Shaping a nanobody to a UspA domain-containing protein

A tyrosine on a helix, flanked by a tryptophan and a phenylalanine, marks the site on our target, a UspA domain-containing protein from Marinifilaceae. All structures and binding outcomes here are computational estimates, and none has been measured.

Target sequence: MSFKKQHILVLIQDIQSTSIAIKHAFTLAKLFKSGVAIACYPSKKNKANTSVNQYLAENINLQSIPYKIIELKNSKREPNLSIQELDAIFIVTQFPKGSLNHFLKRNAIFKWILEAKIPSILVTEQTNPDCEYKNIIVPIDNKRESKEKMIWASYFGRFNNAIIHLIAPNEKSEGYLRTIKATLLFTKKMFEQFTFEYKIVKTECQSKNINREAIKFSKNYNSDLIVLMSNRNPGWITSYSGPTQLKSILRKEQNPILFINPLKDYYLPCN

Starting nanobody: QVQLVESGGGLVQPGRSLRLSCAASGYLVRILDMAWYRQAPGKQRELVASILPFGSTDYADSVKGRFTISRDNGKNTVYLQMNSLKPEDTAVYYCNVGQFNYWGQGTQVTVSS

Predicted structure:
């Protein structure tokens, strides 16, 4: 009996409007030598499995990439229950852009992303469907949980020989500066166990602006992925505005975004 | 802080099976390089099996076909299924996180007729 491999999960409601996410999922599965799990909502008049299989055969080079199609229940529960039962390592999600008709879909997607126990790679209709994931942008900040970003970024270096660009702030506070230095030391120690290349890009901004500076860098450098993490520190106002910031980024961003929700019950060691 | 707790060791007769468990706290096993090592008396610690993210596994030649490493991400636990045990498998078995070089306390496995 073959053992279960971890999968890259794609959620679709309409296969034509999710085509870029599907292409990215198969690219990532090839890079990581994993499978793809395609989760579909049911259709009353059409068999989802037949439509998905036909689309894949016509549009995706499937050689050597195992996949399966999962029909989601039309329930009040979100897809997160299906993720817990499926051994998925991360999700690829296509964020709809544009018209008012997409407003409710965007809000549902954000709720799902913010509640997910695994990271999401977010793409849009403007994202290059043939992305190679060779240049990865990682903003460094002063939060302890942000070391998880470095672990996730390392997989692109380890499995795809990607170059990892660490975008470092220039903190003036001694406490914040010490935190940035500790995070960089942790990252160097971990990355140097492997053979991939990484670069430290020094900026003049503080940690609070580092995500915006990293996005600016990505536009000027032909990057393939930006690694971001949710802010889990907020009161009700900050929580309410957090999805608004991600929405604003996604409206303008062409590159895929790896979005990570930190798990509060886990602690990473400081080196 | 990360804690690794091994269990499932014991005394068994040759040819029998044991399953070791390594329960992790402080970080998710799904994104870590997890491994089992063993150390017999008077010998150096040696790699037995490893499991990487995305499901890649590796085994020492001496245990291939007999031992299986696996992961339950829901329980945040890594397992070593040890079948067809031999006296030379007698050792203290340790769970390891490669990225951080963290080790559990070890669990004794003794295979004796």
């Amino acid at each position: 009996m073959s053992f279960k491999k971890q999968h890259i999960l794609v959620l679709i409601q309409d296969i034509q409007s999710t085509s870029i996410a599907i292409k990215h999922a198969f690219t990532l599965a090839k890079l990581f030598k994993s499978g793809v799990a395609i989760a579909c909502y049911p259709s009353k008049k059409n068999k989802a499995n037949t439509s998905v299989n036909q689309y894949l055969a016509e549009n995706i080079n499937l050689q050597s990439i195992p996949y399966k199609i999962i029909e989601l229940k039309n329930s009040k529960r979100e897809p997160n229950l299906s993720i817990q039962e499926l051994d998925a390592i991360f999700i690829v999600t296509q964020f709809p852009k544009g018209s008012l008709n997409h407003f409710l879909k965007r809000n549902a997607i954000f709720k799902w992303i913010l509640e997910a126990k695994i990271p999401s790679i977010l793409v849009t209709e403007q994202t290059n469907p043939d992305c190679e994931y060779k240049n990865i942008i990682v903003p460094i900040d002063n939060k302890r949980e942000s070391k998880e970003k470095m672990i996730w970024a390392s997989y692109f270096g380890r499995f795809n020989n990607a170059i990892i660009h660490l975008i470092a702030p220039n903190e003036k506070s001694e406490g914040y500066l010490r935190t940035i230095k500790a995070t960089l030391l942790f990252t160097k120690k971990m990355f140097e166990q492997f053979t991939f290349e990484y670069k430290i890009v020094k900026t003049e901004c503080q940690s609070k602006n580092i995500n915006r500076e990293a996005i600016k860098f990505s536009k000027n450098y032909n990057s393939d992925l930006i690694v971001l993490m949710s802010n889990r520190n907020p009161g009700w106002i900050t929580s309410y505005s957090g999805p608004t910031q991600l929405k604003s980024i996604l409206r303008k961003e062409q590159n895929p975004i790896l979005f990570i929700n930190p798990l509060k019950d886990y602690y990473l060691p400081c080196n | 802080q990360v804690q690794l707790v091994e269990s499932g060791g014991g005394l068994v007769q040759p040819g029998r099976s044991l399953r070791l468990s390594c329960a992790a706290s402080g970080y998710l096993v799904r994104i870590l390089d997890m491994a089992w090592y063993r150390q017999a008396p008077g010998k150096q610690r040696e790699l037995v099996a490893s499991i990487l993210p995305f499901g890649s596994t590796d085994y020492a030649d001496s245990v291939k076909g007999r031992f299986t490493i696996s992961r339950d991400n829901g329980k945040n636990t890594v397992y070593l299924q040890m079948n067809s045990l031999k006296p030379e498998d007698t050792a203290v078995y340790y769970c390891n996180v490669g990225q951080f070089n963290y080790w559990g306390q070890g669990t004794q496995v003794t295979v004796s007729s």

That tyrosine is the target's Tyr155. Numbering runs sequentially along each chain, without an antibody scheme. Each mutant is compared with the template, the best design so far, and every replacement is in the binder.

Problem: Binder Arg30, in CDR1, rests against target Ile118. Does R30L leave predicted binding intact?

Solution: Yes, essentially untouched, so the template stays. Leucine meets target Ile89 instead, while binder Ile31 loses target Glu148. One nonpolar contact seems to substitute for another.

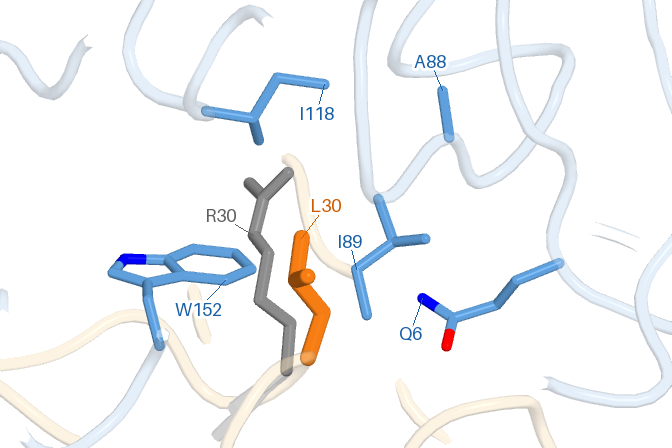
R30L near target Ile89 and Ile118, with the old side chain gray, the new one orange and target residues blue. Here and below, any dashes link polar atoms that lie close in one sampled model; the text counts only contacts that most of the models share.

Problem: Binder Leu28, in CDR1, touches target Leu263 and Tyr266. Would you expect L28F to destabilise the complex?

Solution: No, predicted stability stays about the same, and we keep leucine. The ring retains only Leu263, while binder Gln99 gains a hydrogen bond to target Tyr155. Extra bulk apparently buys little here.

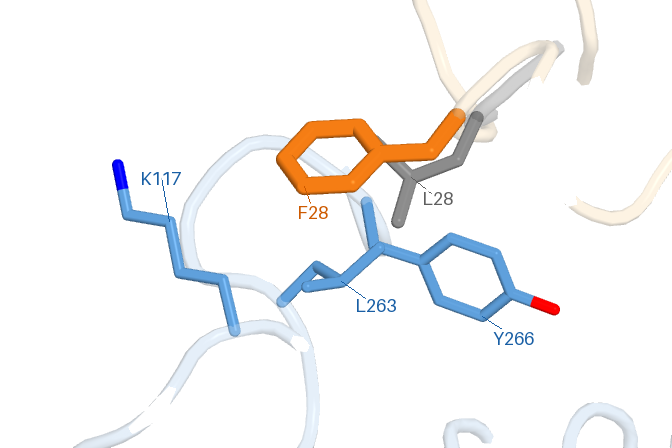
L28F with target Lys117, Leu263 and Tyr266.

Problem: Binder Gln99, in CDR3, contacts target Met190, and its backbone hydrogen-bonds to target Gln193. Can you tell me whether Q99M weakens or strengthens the grip?

Solution: Neither; the modelled grip is essentially unchanged, and glutamine stays. Methionine preserves both interactions and reaches target Phe194, an addition perhaps too small to matter.

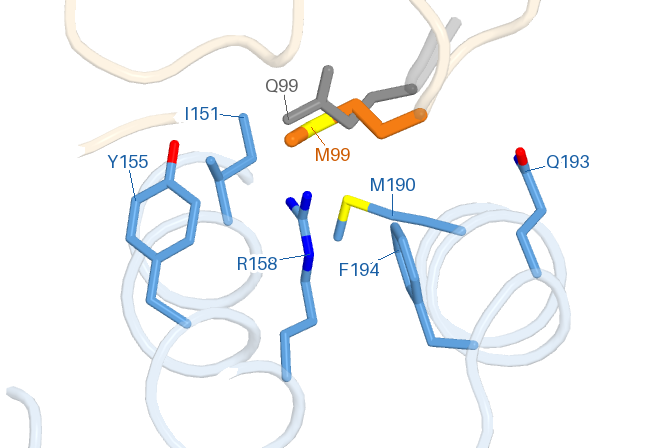
Q99M with target Met190, Gln193 and Phe194.

Problem: Binder Phe54, in CDR2, sits among target Phe32, Ile89, Phe90, Tyr155 and Phe159, with a backbone hydrogen bond to target Gln6. Does F54I weaken or strengthen binding?

Solution: Neither; predicted binding is steady, so the template stands. Isoleucine trades Phe90 for target Trp152, and binder Gly55 takes over the bond to Gln6. This hydrophobic patch seems not to require an aromatic ring at position 54.

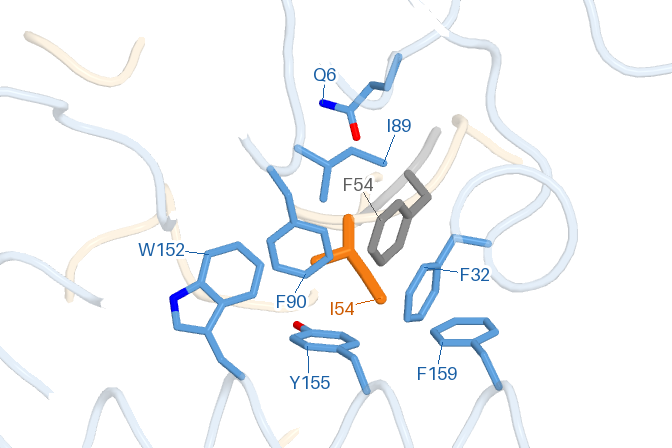
F54I with target Phe32, Ile89, Trp152, Tyr155 and Phe159.

Problem: Binder Tyr102, in CDR3, has no lasting contact with the target. Should Y102L go into affinity maturation?

Solution: It is optional; predicted binding seems unaffected, and we leave it out. Leucine makes no lasting contact either, which probably explains the indifference.

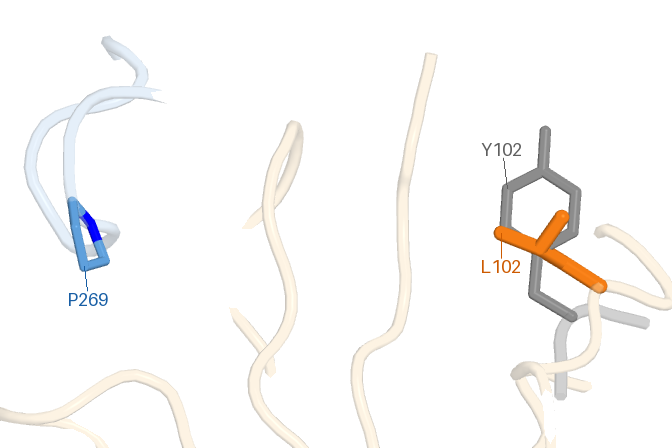
Y102L with target Pro269.

Problem: Binder Gly26, in CDR1, only grazes target Tyr266 and Tyr267. Does G26R leave binding intact?

Solution: Yes, the prediction hardly moves, and glycine remains. Arginine lies against Tyr267, and their backbones share a hydrogen bond, but binder Ile31 loses target Glu148. Gain and loss may cancel.

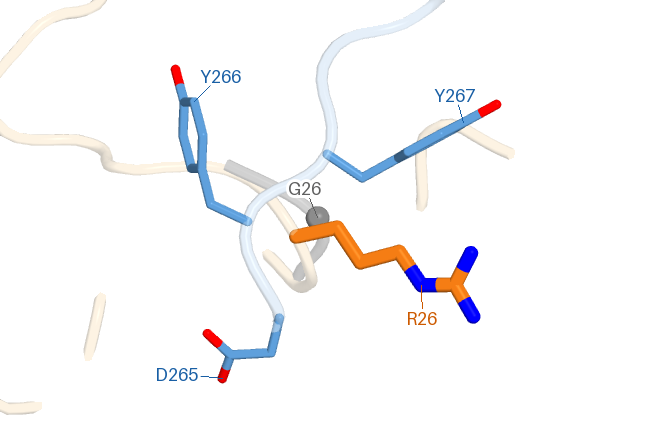
G26R with target Asp265, Tyr266 and Tyr267.

Problem: Binder Pro53, in CDR2, touches only target Tyr155. Would you expect P53F to destabilise the complex?

Solution: No, the complex is predicted to be stabilised, and this mutant becomes the template. Phenylalanine reaches target Phe32, Ile89, Trp152, Tyr155 and Phe159. A large ring probably fills this aromatic hollow better than proline can, outweighing the loss of binder Phe54's bond to target Gln6 and of CDR1's contacts with target Ile151.

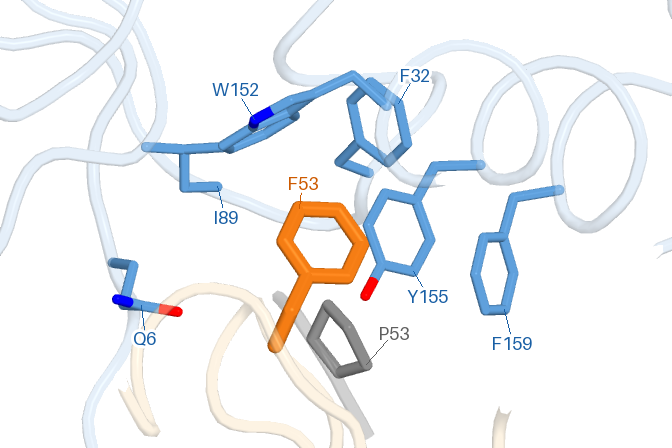
P53F with target Phe32, Ile89, Trp152, Tyr155 and Phe159.

Problem: Binder Gly26 now shares a backbone hydrogen bond with target Tyr267, and binder Leu28 touches target Leu263. Would you say G26D/L28D weakens or strengthens the grip?

Solution: It weakens the predicted grip, so we discard it. The pose shifts, Asp26 has no steady partner, and Asp28 lies against Leu263. Placing a carboxylate beside a nonpolar side chain may be costly, but we cannot separate the two replacements.

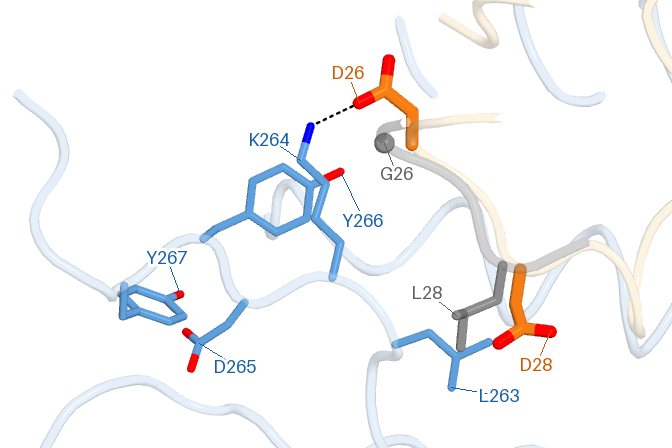
G26D/L28D with target Leu263, Asp265, Tyr266 and Tyr267.

Problem: Binder Leu28 touches target Leu263, while binder Phe100, in CDR3, meets target Ile151, Phe186, Met190, Leu268 and Pro269. Does L28G/F100L weaken or strengthen binding?

Solution: Neither; computed binding holds, and the template is unchanged. Gly28 merely brushes the target, and Leu100 keeps only Phe186 and Met190. New contacts, binder Ile31 with target Ile151 and binder Gln99 with target Phe194, may compensate.

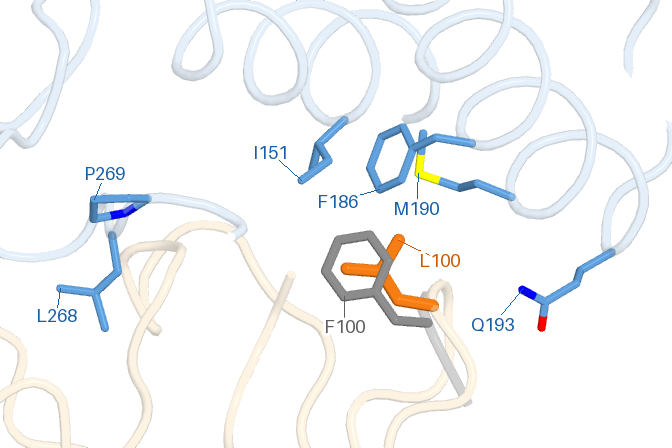
F100L with target Ile151, Phe186, Met190, Leu268 and Pro269.

Problem: Binder Phe54, now beside Phe53, contacts target Phe32, Ile89 and Phe159. Should F54P go into affinity maturation?

Solution: Yes; it is predicted to boost binding and joins the template. Proline touches target Gln6, Ile89 and Phe159, and in a shifted pose binder Tyr27 and Ile31 regain target Ile151. With Phe53 filling the hollow, a compact neighbour that stiffens the loop may fit better than a second aromatic ring.

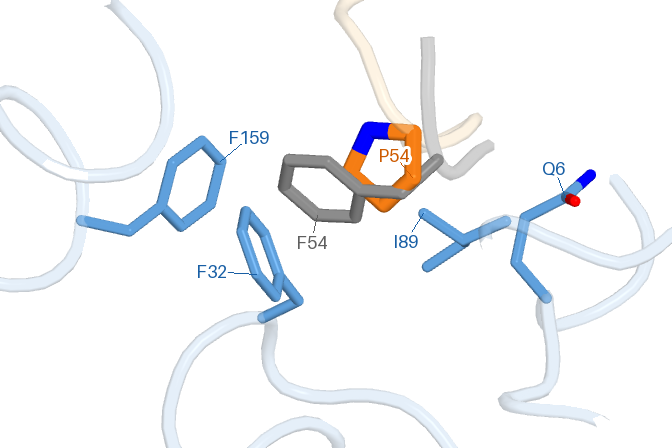
F54P with target Gln6, Phe32, Ile89 and Phe159.

Problem: Binder Arg30 now hydrogen-bonds to the backbone of target Ala88, and binder Gly55, in CDR2, scarcely reaches target Phe3. Does R30Y/G55W leave binding intact?

Solution: Yes, and it improves predicted binding, so both replacements are carried forward. Tyr30 hydrogen-bonds to the backbone of target Ile89 and nestles against that residue, Ile118 and Trp152. Trp55 covers target Phe3, Lys5 and Gln6. The pose shifts, bringing binder Leu28 to target Lys117. Both rings plausibly bury more surface, though neither can be credited alone.

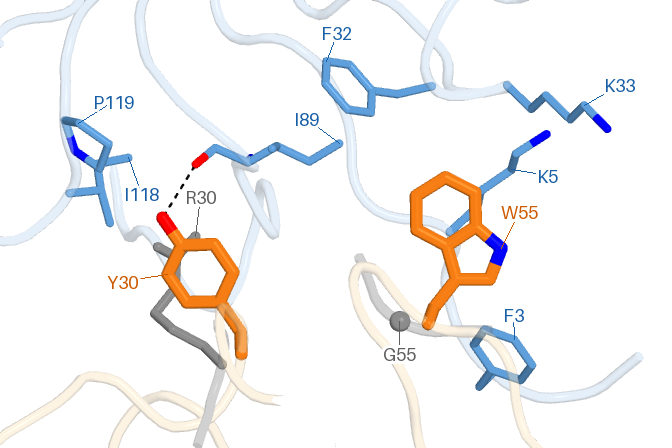
R30Y/G55W with target Phe3, Lys5, Ile89 and Ile118.

Problem: Binder Leu28 now leans on target Lys117 and Ile118. Would you expect L28V to destabilise the complex?

Solution: Yes, the predicted destabilisation is large, and leucine stays. Valine sits by target Leu263 and Tyr266 as the pose shifts; binder Tyr27, Tyr30 and Trp55 lose target Glu148, Ile89 and Lys5, respectively. Earlier templates tolerated phenylalanine here, and even glycine in a double mutant, so leucine's reach may matter specifically in this newer pose.

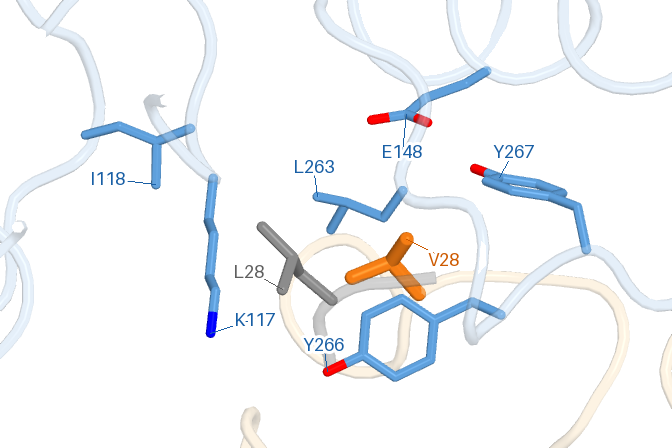
L28V with target Lys117, Ile118, Leu263 and Tyr266.

Problem: Binder Gly26 now skims target Leu263 and Tyr266. Can you tell me whether G26N weakens or strengthens the grip?

Solution: Neither; the expected grip is much the same, so we retain glycine. Asparagine only brushes those residues and target Asp265, apparently too lightly to count.

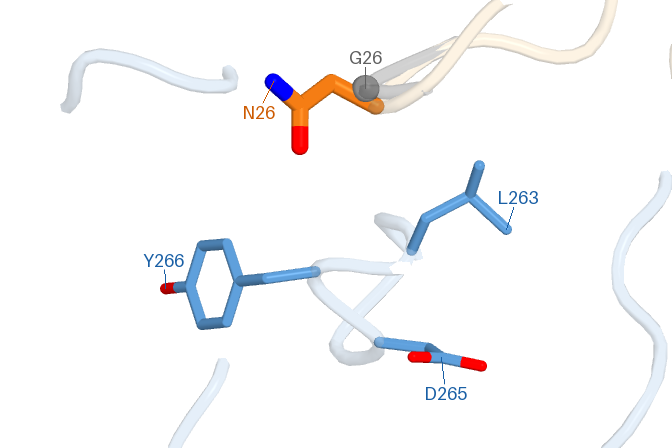
G26N with target Leu263, Asp265 and Tyr266.

Problem: Binder Tyr27, in CDR1, lies against target Glu148 and Ile151. Does Y27W weaken or strengthen binding?

Solution: It weakens predicted binding and is dropped. Tryptophan keeps both partners and adds target Lys147, so the contacts do not explain the loss.

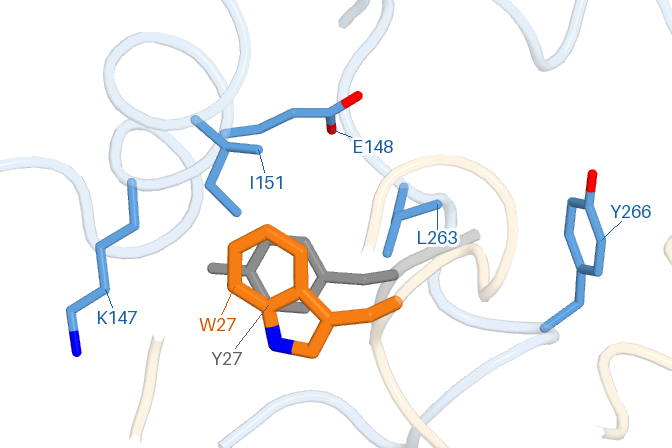
Y27W with target Lys147, Glu148 and Ile151.

Problem: Binder Asp33, in CDR1, forms a salt bridge with target Arg158, and binder Phe100 contacts target Ile151 and Phe186. Should D33G/F100Y go into affinity maturation?

Solution: No; it is predicted to undermine binding severely, and the template stands. Glycine loses the bridge, tyrosine keeps only Phe186, and the shifted pose costs binder Tyr27, Leu28 and Tyr30 a contact each. The missing charge pair is a plausible cause, but the added hydroxyl could also contribute.

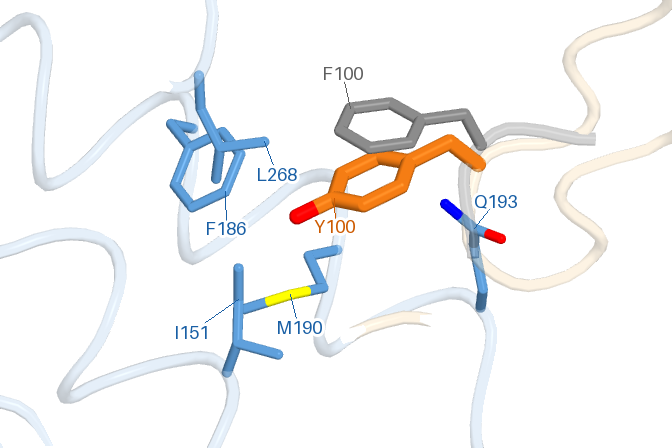
F100Y, with the old binder laid onto the new pose, beside target Ile151, Phe186 and Met190.

The best design overall carries R30Y/P53F/F54P/G55W. Its interface is modelled with confidence, and it is predicted to bind far better than the starting nanobody.

Final nanobody: QVQLVESGGGLVQPGRSLRLSCAASGYLVYILDMAWYRQAPGKQRELVASILFPWSTDYADSVKGRFTISRDNGKNTVYLQMNSLKPEDTAVYYCNVGQFNYWGQGTQVTVSS

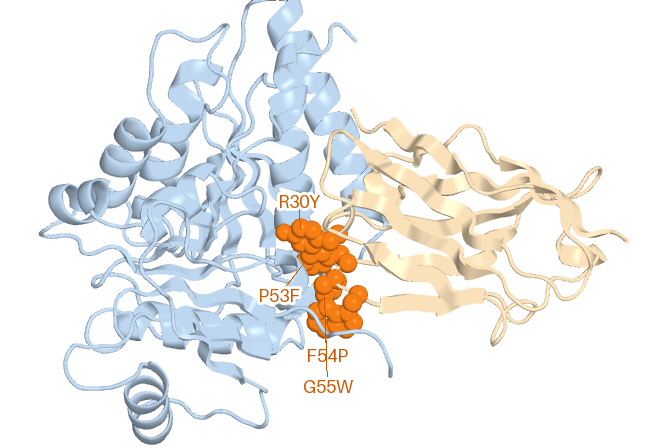
The whole final complex, target pale blue and binder pale orange, with side chains that differ from the start as orange spheres.

What does this target want from a binder? The predictions favor phenylalanine at binder position 53, in the hollow around target Trp152, Tyr155 and Phe159, with compact proline at 54. They favor tyrosine at 30 and tryptophan at 55, tested only together, extending the interface to target Ile89 and Phe3. They also support keeping binder Tyr27 and Ile31 against the helix bearing target Glu148, Leu28 against target Lys117 and Ile118, Asp33 paired with target Arg158, and a hydrophobic residue at 100 against target Phe186.

The replacements tried at binder positions 26, 99 and 102 offer no predicted gain. In the final pose, the predictions argue against shortening Leu28 to valine, enlarging Tyr27 to tryptophan, or combining loss of the salt bridge with tyrosine at 100; on an earlier template, they also disfavor paired aspartates at 26 and 28.